The starting design is a 70-residue helical minibinder against the phosphatase domain of mouse dual specificity protein phosphatase 14. Its first helix lies across a helical face of the target, and its fourth reaches the neighbouring loops.

Target sequence: GIAQITSSLFLGRASVASNWHLLQARGITCVINATIEIPNFNWPQFEYVKVPLADIPHAPIRLYFDTVADKIHSVSKKHGATLVHCAAGVSRSATLCIAYLMKFHNLCLLEAYNWVKARRPVIRPNLGFWRQLIDYESQLFG

Starting binder: SKYEELAALLLKILSIQFGPEDGVELVREFIRTHPERFRRAAEEGSLDKADRILNALIAMGRRRERERRQ

A model of the two together, with the target as the first chain:
Amino acid sequence: GIAQITSSLFLGRASVASNWHLLQARGITCVINATIEIPNFNWPQFEYVKVPLADIPHAPIRLYFDTVADKIHSVSKKHGATLVHCAAGVSRSATLCIAYLMKFHNLCLLEAYNWVKARRPVIRPNLGFWRQLIDYESQLFG
Amino acid sequence: SKYEELAALLLKILSIQFGPEDGVELVREFIRTHPERFRRAAEEGSLDKADRILNALIAMGRRRERERRQ
Repeated sequence: GIAQITSSLFLGRASVASNWHLLQARGITCVINATIEIPNFNWPQFEYVKVPLADIPHAPIRLYFDTVADKIHSVSKKHGATLVHCAAGVSRSATLCIAYLMKFHNLCLLEAYNWVKARRPVIRPNLGFWRQLIDYESQLFG
Repeated sequence: SKYEELAALLLKILSIQFGPEDGVELVREFIRTHPERFRRAAEEGSLDKADRILNALIAMGRRRERERRQ
């Protein structure tokens, strides 16, 4: 179900977001929903961010890399924690977590992917998301 | 060429996932066994077809990892 990526960042499938007790137990204060197809629960104790993406190669996930990474970082600075989820927790949400690690933990794409993969072995960004991550690496470090 | 661009992209992705040696072997094996499927995905610029090729390559790579563990 849920993977802890950093002390303040969690990655999971949509069913994790429906478990408010789990969210509270993990200290999650922000839920980033990286889907177009799944509505937010909008419970009042959590801040919700909707990133309306489909898991298809031409979905423009790169447009959200900075915004989402900045939000995760901001929540962490305020001593909260963020759940990033999509439907299965393997492509959209995984890609956003990788981008965050590149931006704020100075990991190259290889290192960021391996970090997330070690903690959630089922991740599998689609080809278009891989291409957008490669471009983001060049933007950050080239 | 579009062919070379798709090959380079897949090689980079699979090298990240399986290491550079296995990544090269996976891409070469797919091109050897499915040359027309590869050419068509590249020439058409079809991200959907290219993504399906990536999924097939990942499945091949996972099988190789299982075989190494015996």

All structures and outcomes here are computed predictions, with no experimental check behind them.

On binder helix 1, Ile13, Ile16 and Gln17 gather around target Trp130, while Lys12 pairs with target Glu137. Binder Leu9, Ala50, Asp51 and Leu54 surround target Leu127, and binder Leu47 rests against target Pro57 and His58. Each design is made from, and compared with, the best one so far, which I'll call the template.

The first design is K12R+D48V. Lys12 lies against target Ile134 and forms a salt bridge with Glu137, while Asp48 only grazes target Pro57. What the pair does, basically, is leave predicted binding as it was. Arg12 keeps both contacts, presumably because it is also long and positive. Val48 has no stable partner, and binder Ile58 loses target Arg124 at no apparent cost.

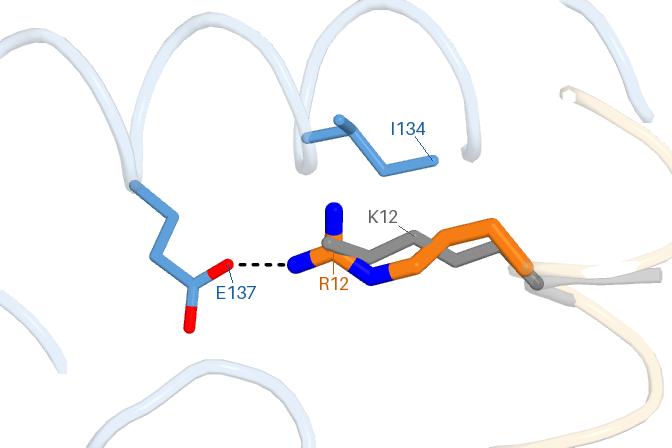
K12R beside target Ile134 and Glu137, with the old side chain in gray, the new one in orange and target residues in blue. Here and below, any dashes link polar atoms that lie close in one sampled model; only those that persist from model to model count as bonds in the text.

Next is I13Y+D51L. Ile13 sits on target Trp130, and Asp51 touches target Pro57 and Leu127, hydrogen bonding to the latter's backbone. If these are introduced, binding is expected to weaken sharply, and the binder can no longer be placed reliably. Leucine's side chain cannot hydrogen bond and tyrosine may be too bulky here, so either could be responsible.

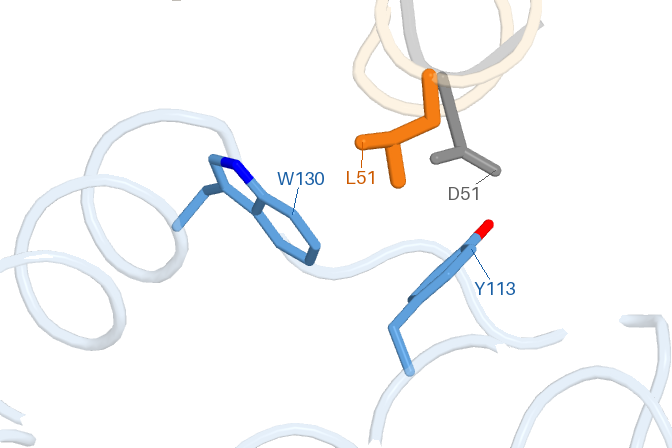
D51L with target Tyr113 and Trp130, the old binder overlaid on the new pose.

K12R+D51N+I53V changes the lysine facing target Glu137, the aspartate bonded to target Leu127, and a helix 4 isoleucine with no lasting target contact. The predicted interface is likely equal to the template's. Arg12 and Asn51 preserve the old interactions. Since neutral asparagine keeps the backbone hydrogen bond, position 51 probably doesn't need a charge.

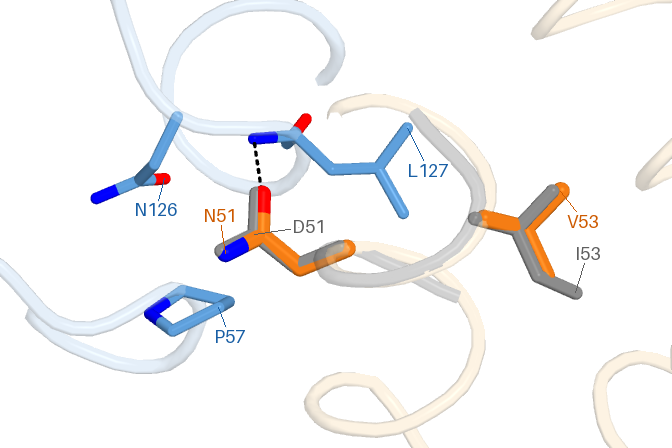
D51N and I53V with target Pro57, Asn126 and Leu127.

In L9R+N55Q+R62W, the original Leu9 contacts target Leu127 and Arg131, Asn55 brushes target Arg124, and Arg62 sits near the similarly charged target Lys117. When you put these in, predicted affinity falls steeply, and no dependable pose emerges. Arg9 is a plausible suspect, replacing hydrophobic packing with a positive charge beside a target arginine, but its effect isn't isolated.

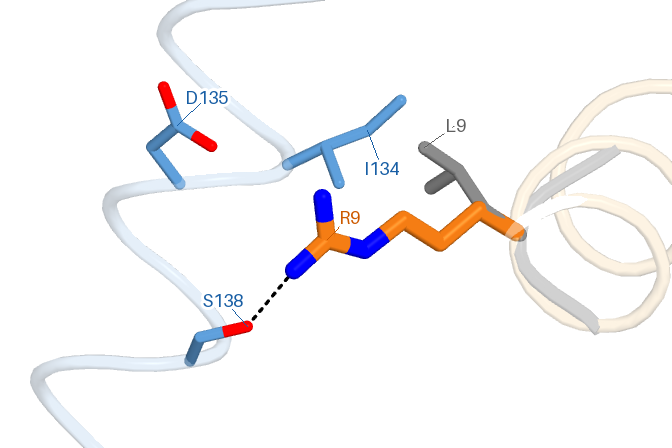
L9R with target Ile134, Asp135 and Ser138, the old binder overlaid on the new pose.

A50G+R62E+R63E lies entirely on helix 4. Ala50 touches target Leu127, Arg62 is near target Lys117, and Arg63 has no regular partner on the target. Modelled binding after these mutations is better than the template's, so all three carry forward. Gly50 only skims target Leu127, and neither glutamate settles against the target. The like-charge pairing is gone, but the contacts don't establish that this, or any single mutation, causes the gain.

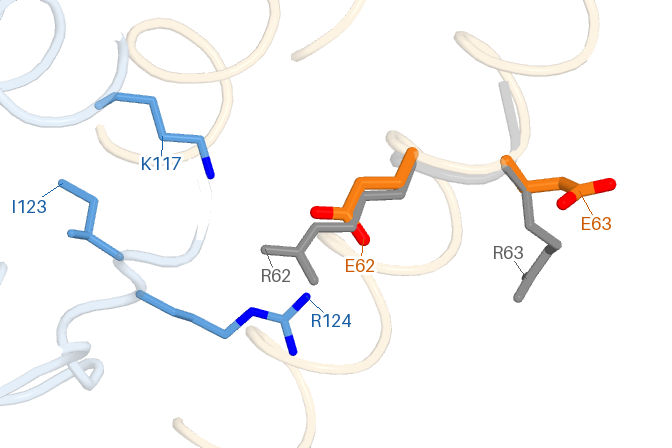
R62E and R63E with target Lys117, Ile123 and Arg124.

Then comes I16W+L47V+D48W. Ile16 nestles among target Leu109, Leu110, Tyr113 and Trp130. Leu47 now meets target Pro57, His58 and Arg131, and Asp48 grazes that proline. What this set does is greatly reduce predicted binding. Trp48 gains packing against target Ile56 and Pro57, but Trp16 loses target Tyr113 and Val47 loses target Arg131. Binder Leu9, Lys12 and Gln17 also shed contacts, suggesting that added bulk unseats helix 1.

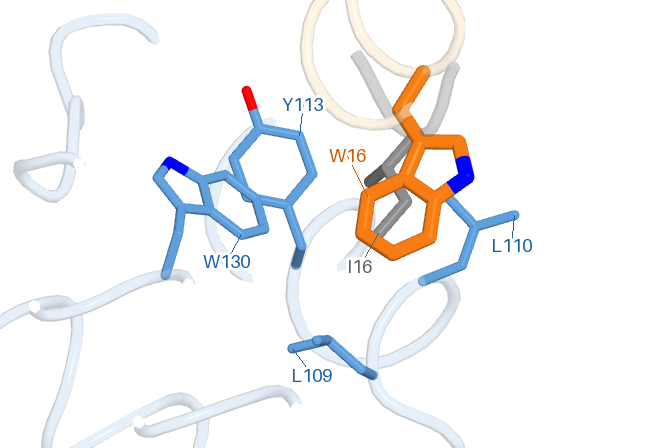
I16W among target Leu109, Leu110, Tyr113 and Trp130.

T33E+D48A+D51N alters Thr33, off the interface on helix 2, along with Asp48 at the edge of target Pro57 and Asp51, now against target Pro57, Asn126 and Leu127. If these go in, binding is predicted to stay about the same. Asn51 loses target Asn126 but holds the hydrogen bond to Leu127, which may be the more important interaction. Binder Asn55 adds a backbone hydrogen bond with target Arg124, without net benefit.

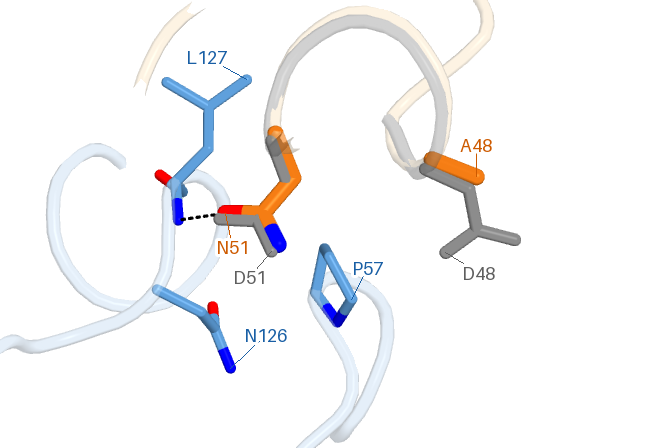
D51N and D48A with target Pro57, Asn126 and Leu127.

Q17T+D48L replaces the glutamine lying against target Tyr113 and Trp130 and the aspartate beside target Pro57. The computed interface is likely a match for the template's. Thr17 reaches both aromatic rings, and Leu48 makes fuller contact with the proline. Position 17 apparently doesn't require an amide, and the extra packing at 48 brings no visible reward.

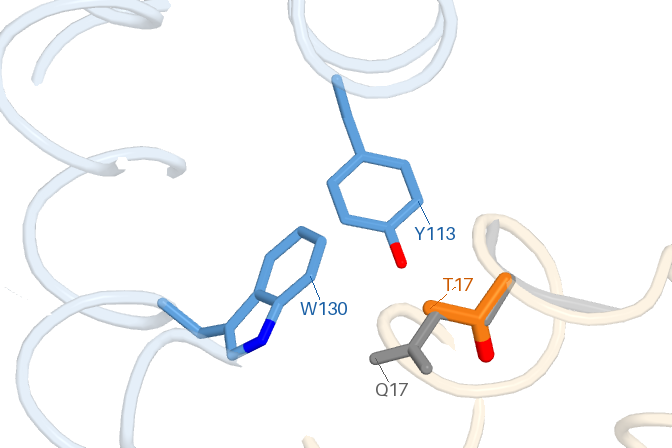
Q17T against target Tyr113 and Trp130.

D48F+D51M swaps out two aspartates, one skimming target Pro57 and the other bonded to the backbone of target Leu127. When you make both changes, modelled affinity drops a long way. Phe48 spreads over target Ile56, Pro57 and His58, but Met51 loses target Leu127 entirely, and binder Gln17 leaves target Trp130. New contacts elsewhere don't compensate. As with the design containing D51L, losing the short polar side chain at 51 is a likely cause.

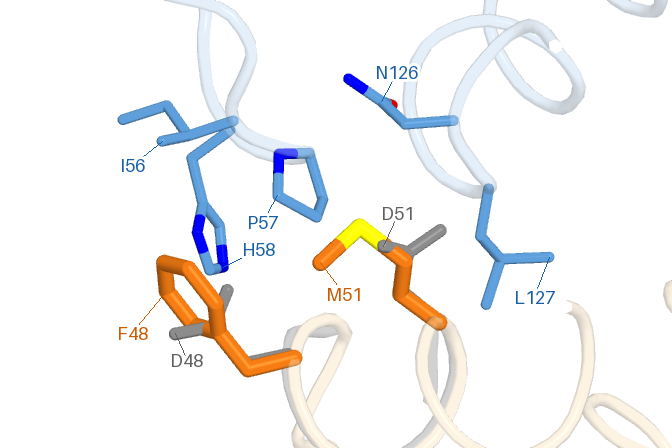
D51M and D48F with target Ile56, Pro57, His58, Asn126 and Leu127.

I16L+I58W involves Ile16, in the hydrophobic patch around target Trp130, and Ile58, which leans on target Arg124. Predicted binding afterwards is on par with the template's. Leu16 keeps the patch except for target Tyr113, while Trp58 touches target Arg124 and Trp130. Binder Gln17 gives up that tryptophan and hydrogen bonds to the tyrosine, so gains and losses may roughly cancel.

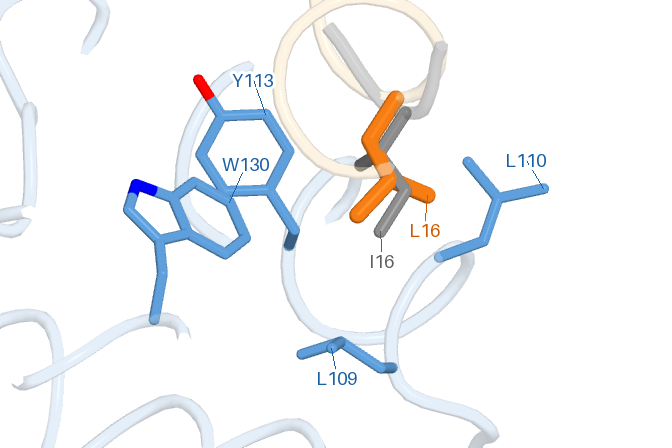
I16L among target Leu109, Leu110, Tyr113 and Trp130.

I13L+I58Y changes the isoleucines on target Trp130 and Arg124, respectively. What these two do is cut predicted binding severely. Both new residues keep those partners, and binder Asp48 even gains a hydrogen bond to target His58. However, binder Leu9, Lys12 and Ile16 lose target Arg131, Ile134 and Leu109, respectively. Since position 58 has accommodated tryptophan, I suspect helix 1 depends on the shape of beta-branched Ile13, though the pair can't prove it.

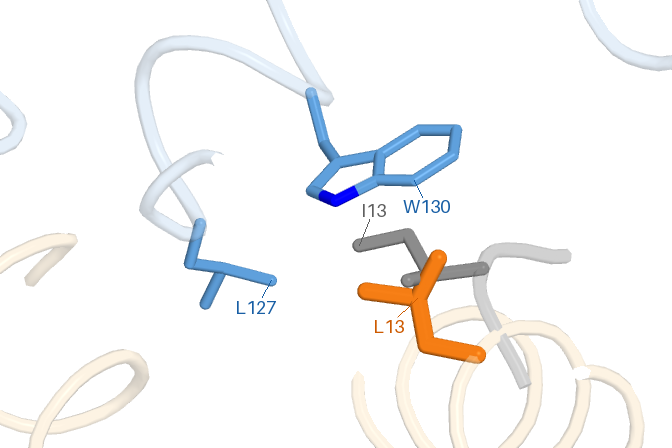
I13L beside target Leu127 and Trp130.

In G50A+E62K, the outgoing glycine lightly touches target Leu127 and the glutamate has no fixed partner. If both are replaced, computed binding stays about where it was. Ala50 also only brushes the leucine, and Lys62 puts a positive charge back near target Lys117. That argues against either Gly50 or the charge at 62 explaining the earlier gain alone.

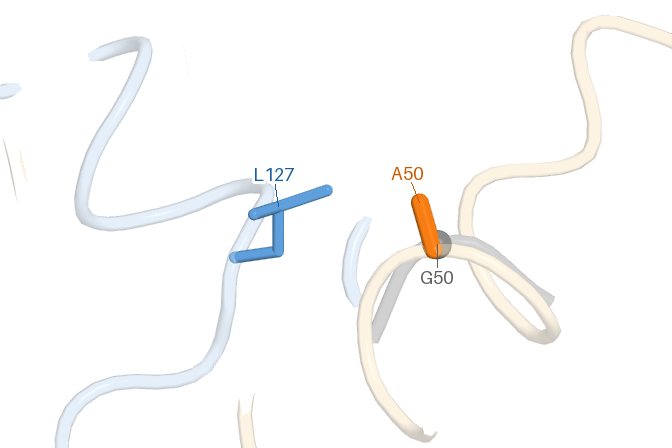
G50A beside target Leu127.

K12R+D51N revisits two mutations on the current template, where Lys12 touches target Ile134 without a salt bridge and Asp51 contacts target Pro57, Asn126 and Leu127. When you put them in, predicted affinity rises slightly, and this becomes the template. Arg12 bridges to target Glu137, and Asn51 keeps all the aspartate's contacts. Restoring the bridge could explain the small gain, and would fit K12R showing no benefit when lysine was already making it.

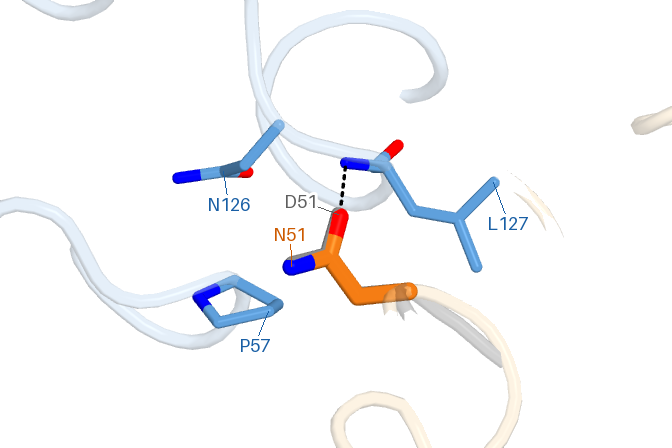
D51N with target Pro57, Asn126 and Leu127.

I16W+L47Q+D48L changes Ile16 in the target's hydrophobic patch, Leu47 on target Pro57 and His58, and Asp48 at that proline's edge. Expected binding after this is far worse than the template's, with no trustworthy pose to inspect. Leu48 was tolerated before, so crowding by Trp16 or the polarity of Gln47 seems the likelier problem.

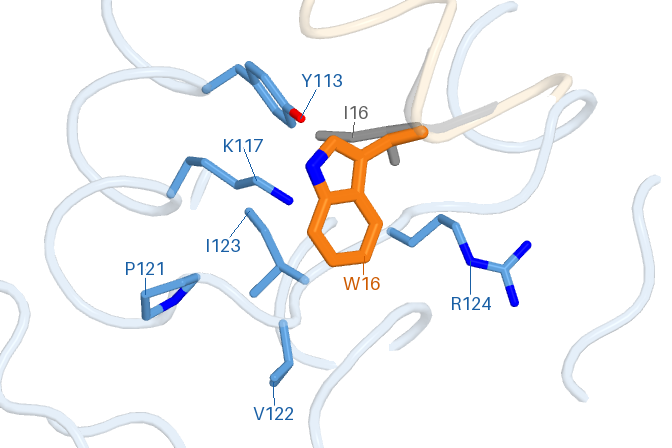
I16W with target Tyr113, Lys117 and Pro121 through Arg124, the old binder overlaid on the new pose.

L47Y+I58D replaces the leucine on target Pro57 and His58 and the isoleucine on target Arg124. What it does, basically, is reduce modelled binding. Tyr47 keeps target Pro57, leaves His58, and reaches Gly128 and Arg131, hydrogen bonding to the latter. Asp58 forms a salt bridge with target Arg124. Such polar interactions compete with water and may not repay the hydrophobic packing they replace.

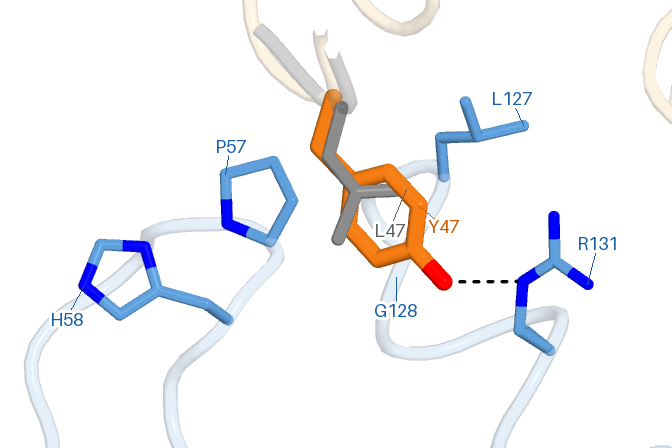
L47Y with target Pro57, His58, Leu127, Gly128 and Arg131.

L9M+L47Y+D48M alters Leu9, on target Leu127 and Arg131, plus the leucine and aspartate facing the target's Pro57 loop. If these are introduced, binding is predicted to weaken greatly. Met9 trades target Leu127 for Ile134. Tyr47 holds the loop and hydrogen bonds to target Arg131, while Met48 lies on the proline. Less cover for target Leu127 may be costly, and tyrosine may again fit poorly at 47.

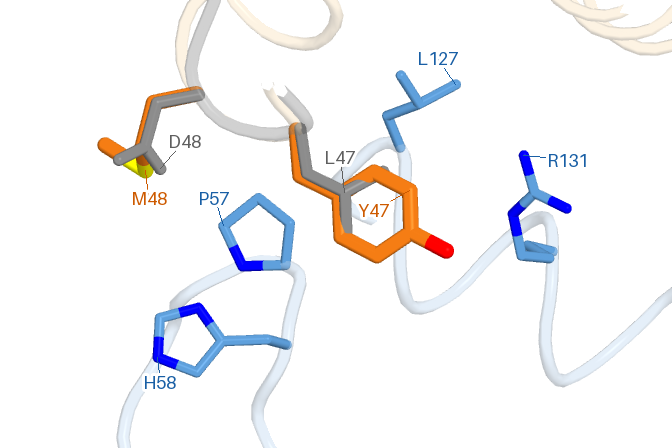
L47Y and D48M with target Pro57, His58, Leu127 and Arg131.

Q17M+G50A changes the glutamine against target Tyr113 and Trp130 and the glycine skimming target Leu127. The predicted interface is likely a little better than the template's, and both mutations are kept. The contact partners don't change, so they offer no direct explanation. Methionine's flexible, sulfur-containing chain often suits aromatic rings, and alanine favors a helix more than glycine does, so either might help.

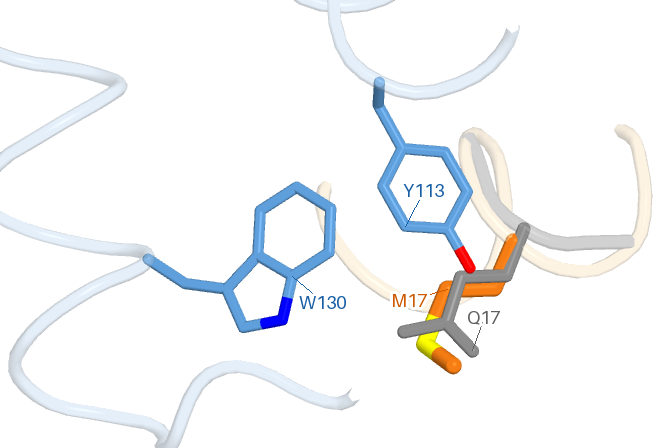
Q17M against target Tyr113 and Trp130.

R37Q+D48I+I58T affects Arg37, off the interface on helix 3, Asp48 beside target Pro57, and Ile58 on target Arg124. When you put these in, computed affinity holds, and the template stays. Gln37 and Ile48 make no persistent target contact. Thr58 still touches target Arg124, with which binder Asn55 gains a backbone hydrogen bond, so a smaller residue seems acceptable at 58.

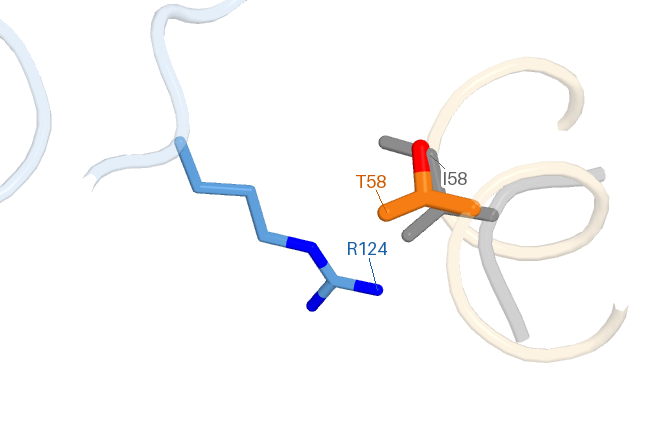
I58T beside target Arg124.

I13W+L54E+I58E replaces residues resting on target Trp130, Leu127 and Arg124, respectively. Predicted binding after these mutations is much worse than the template's, and the binder's placement becomes uncertain. Tryptophan may overfill position 13, and Glu54 would put a charge against a hydrophobic target leucine, but the individual effects can't be separated.

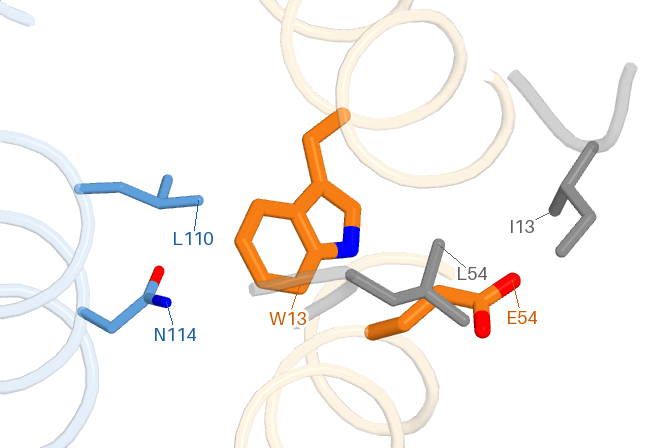
I13W and L54E with target Leu110 and Asn114, the old binder overlaid on the new pose.

The best design overall is the starting binder plus K12R+Q17M+D51N+R62E+R63E, with position 50 back at alanine. Its predicted binding is far better than the start's, and its interface is modelled with confidence.

Final binder: SKYEELAALLLRILSIMFGPEDGVELVREFIRTHPERFRRAAEEGSLDKANRILNALIAMGEERERERRQ

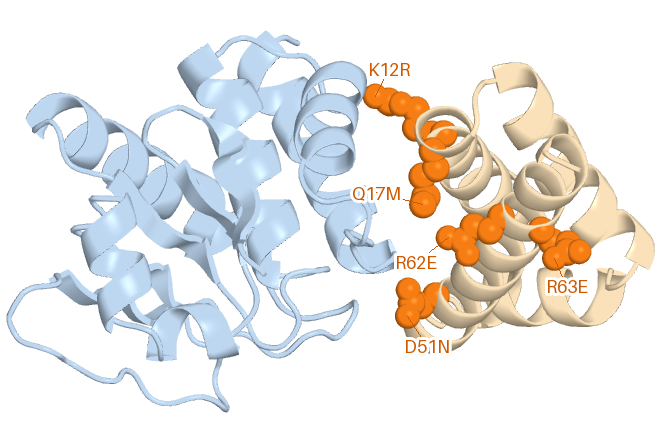
The final complex, with the target in pale blue, the binder in pale orange and side chains that differ from the start as orange spheres.

For this target, the predictions favor closely fitting, medium-sized hydrophobic side chains. On binder helix 1, that means Ile13 against target Trp130, isoleucine or perhaps leucine at 16 in the patch beside it, and Met17 across target Tyr113 and Trp130, although glutamine and threonine also serve at 17. Binder Leu9 and Leu54 cover target Leu127, and binder Leu47 holds target Pro57 and His58.

They also favor a short hydrogen bond acceptor at binder position 51, asparagine or aspartate, for the backbone of target Leu127, and a long positive residue at 12 for target Glu137. Binder position 48 accepts several aliphatic residues without evident gain, and 58 tolerates threonine or tryptophan in the combinations tried. The glutamates at binder positions 62 and 63 belong to the clearest single improvement, though their role is unexplained.

The things to avoid are inferred from combined mutations: replacing binder Ile13, large aromatics at 16 or 47, hydrophobic residues at 51, and charges at 9 or 54. Extra contacts around the rim don't rescue predicted binding in the designs that lose packing around target Leu127 and Trp130.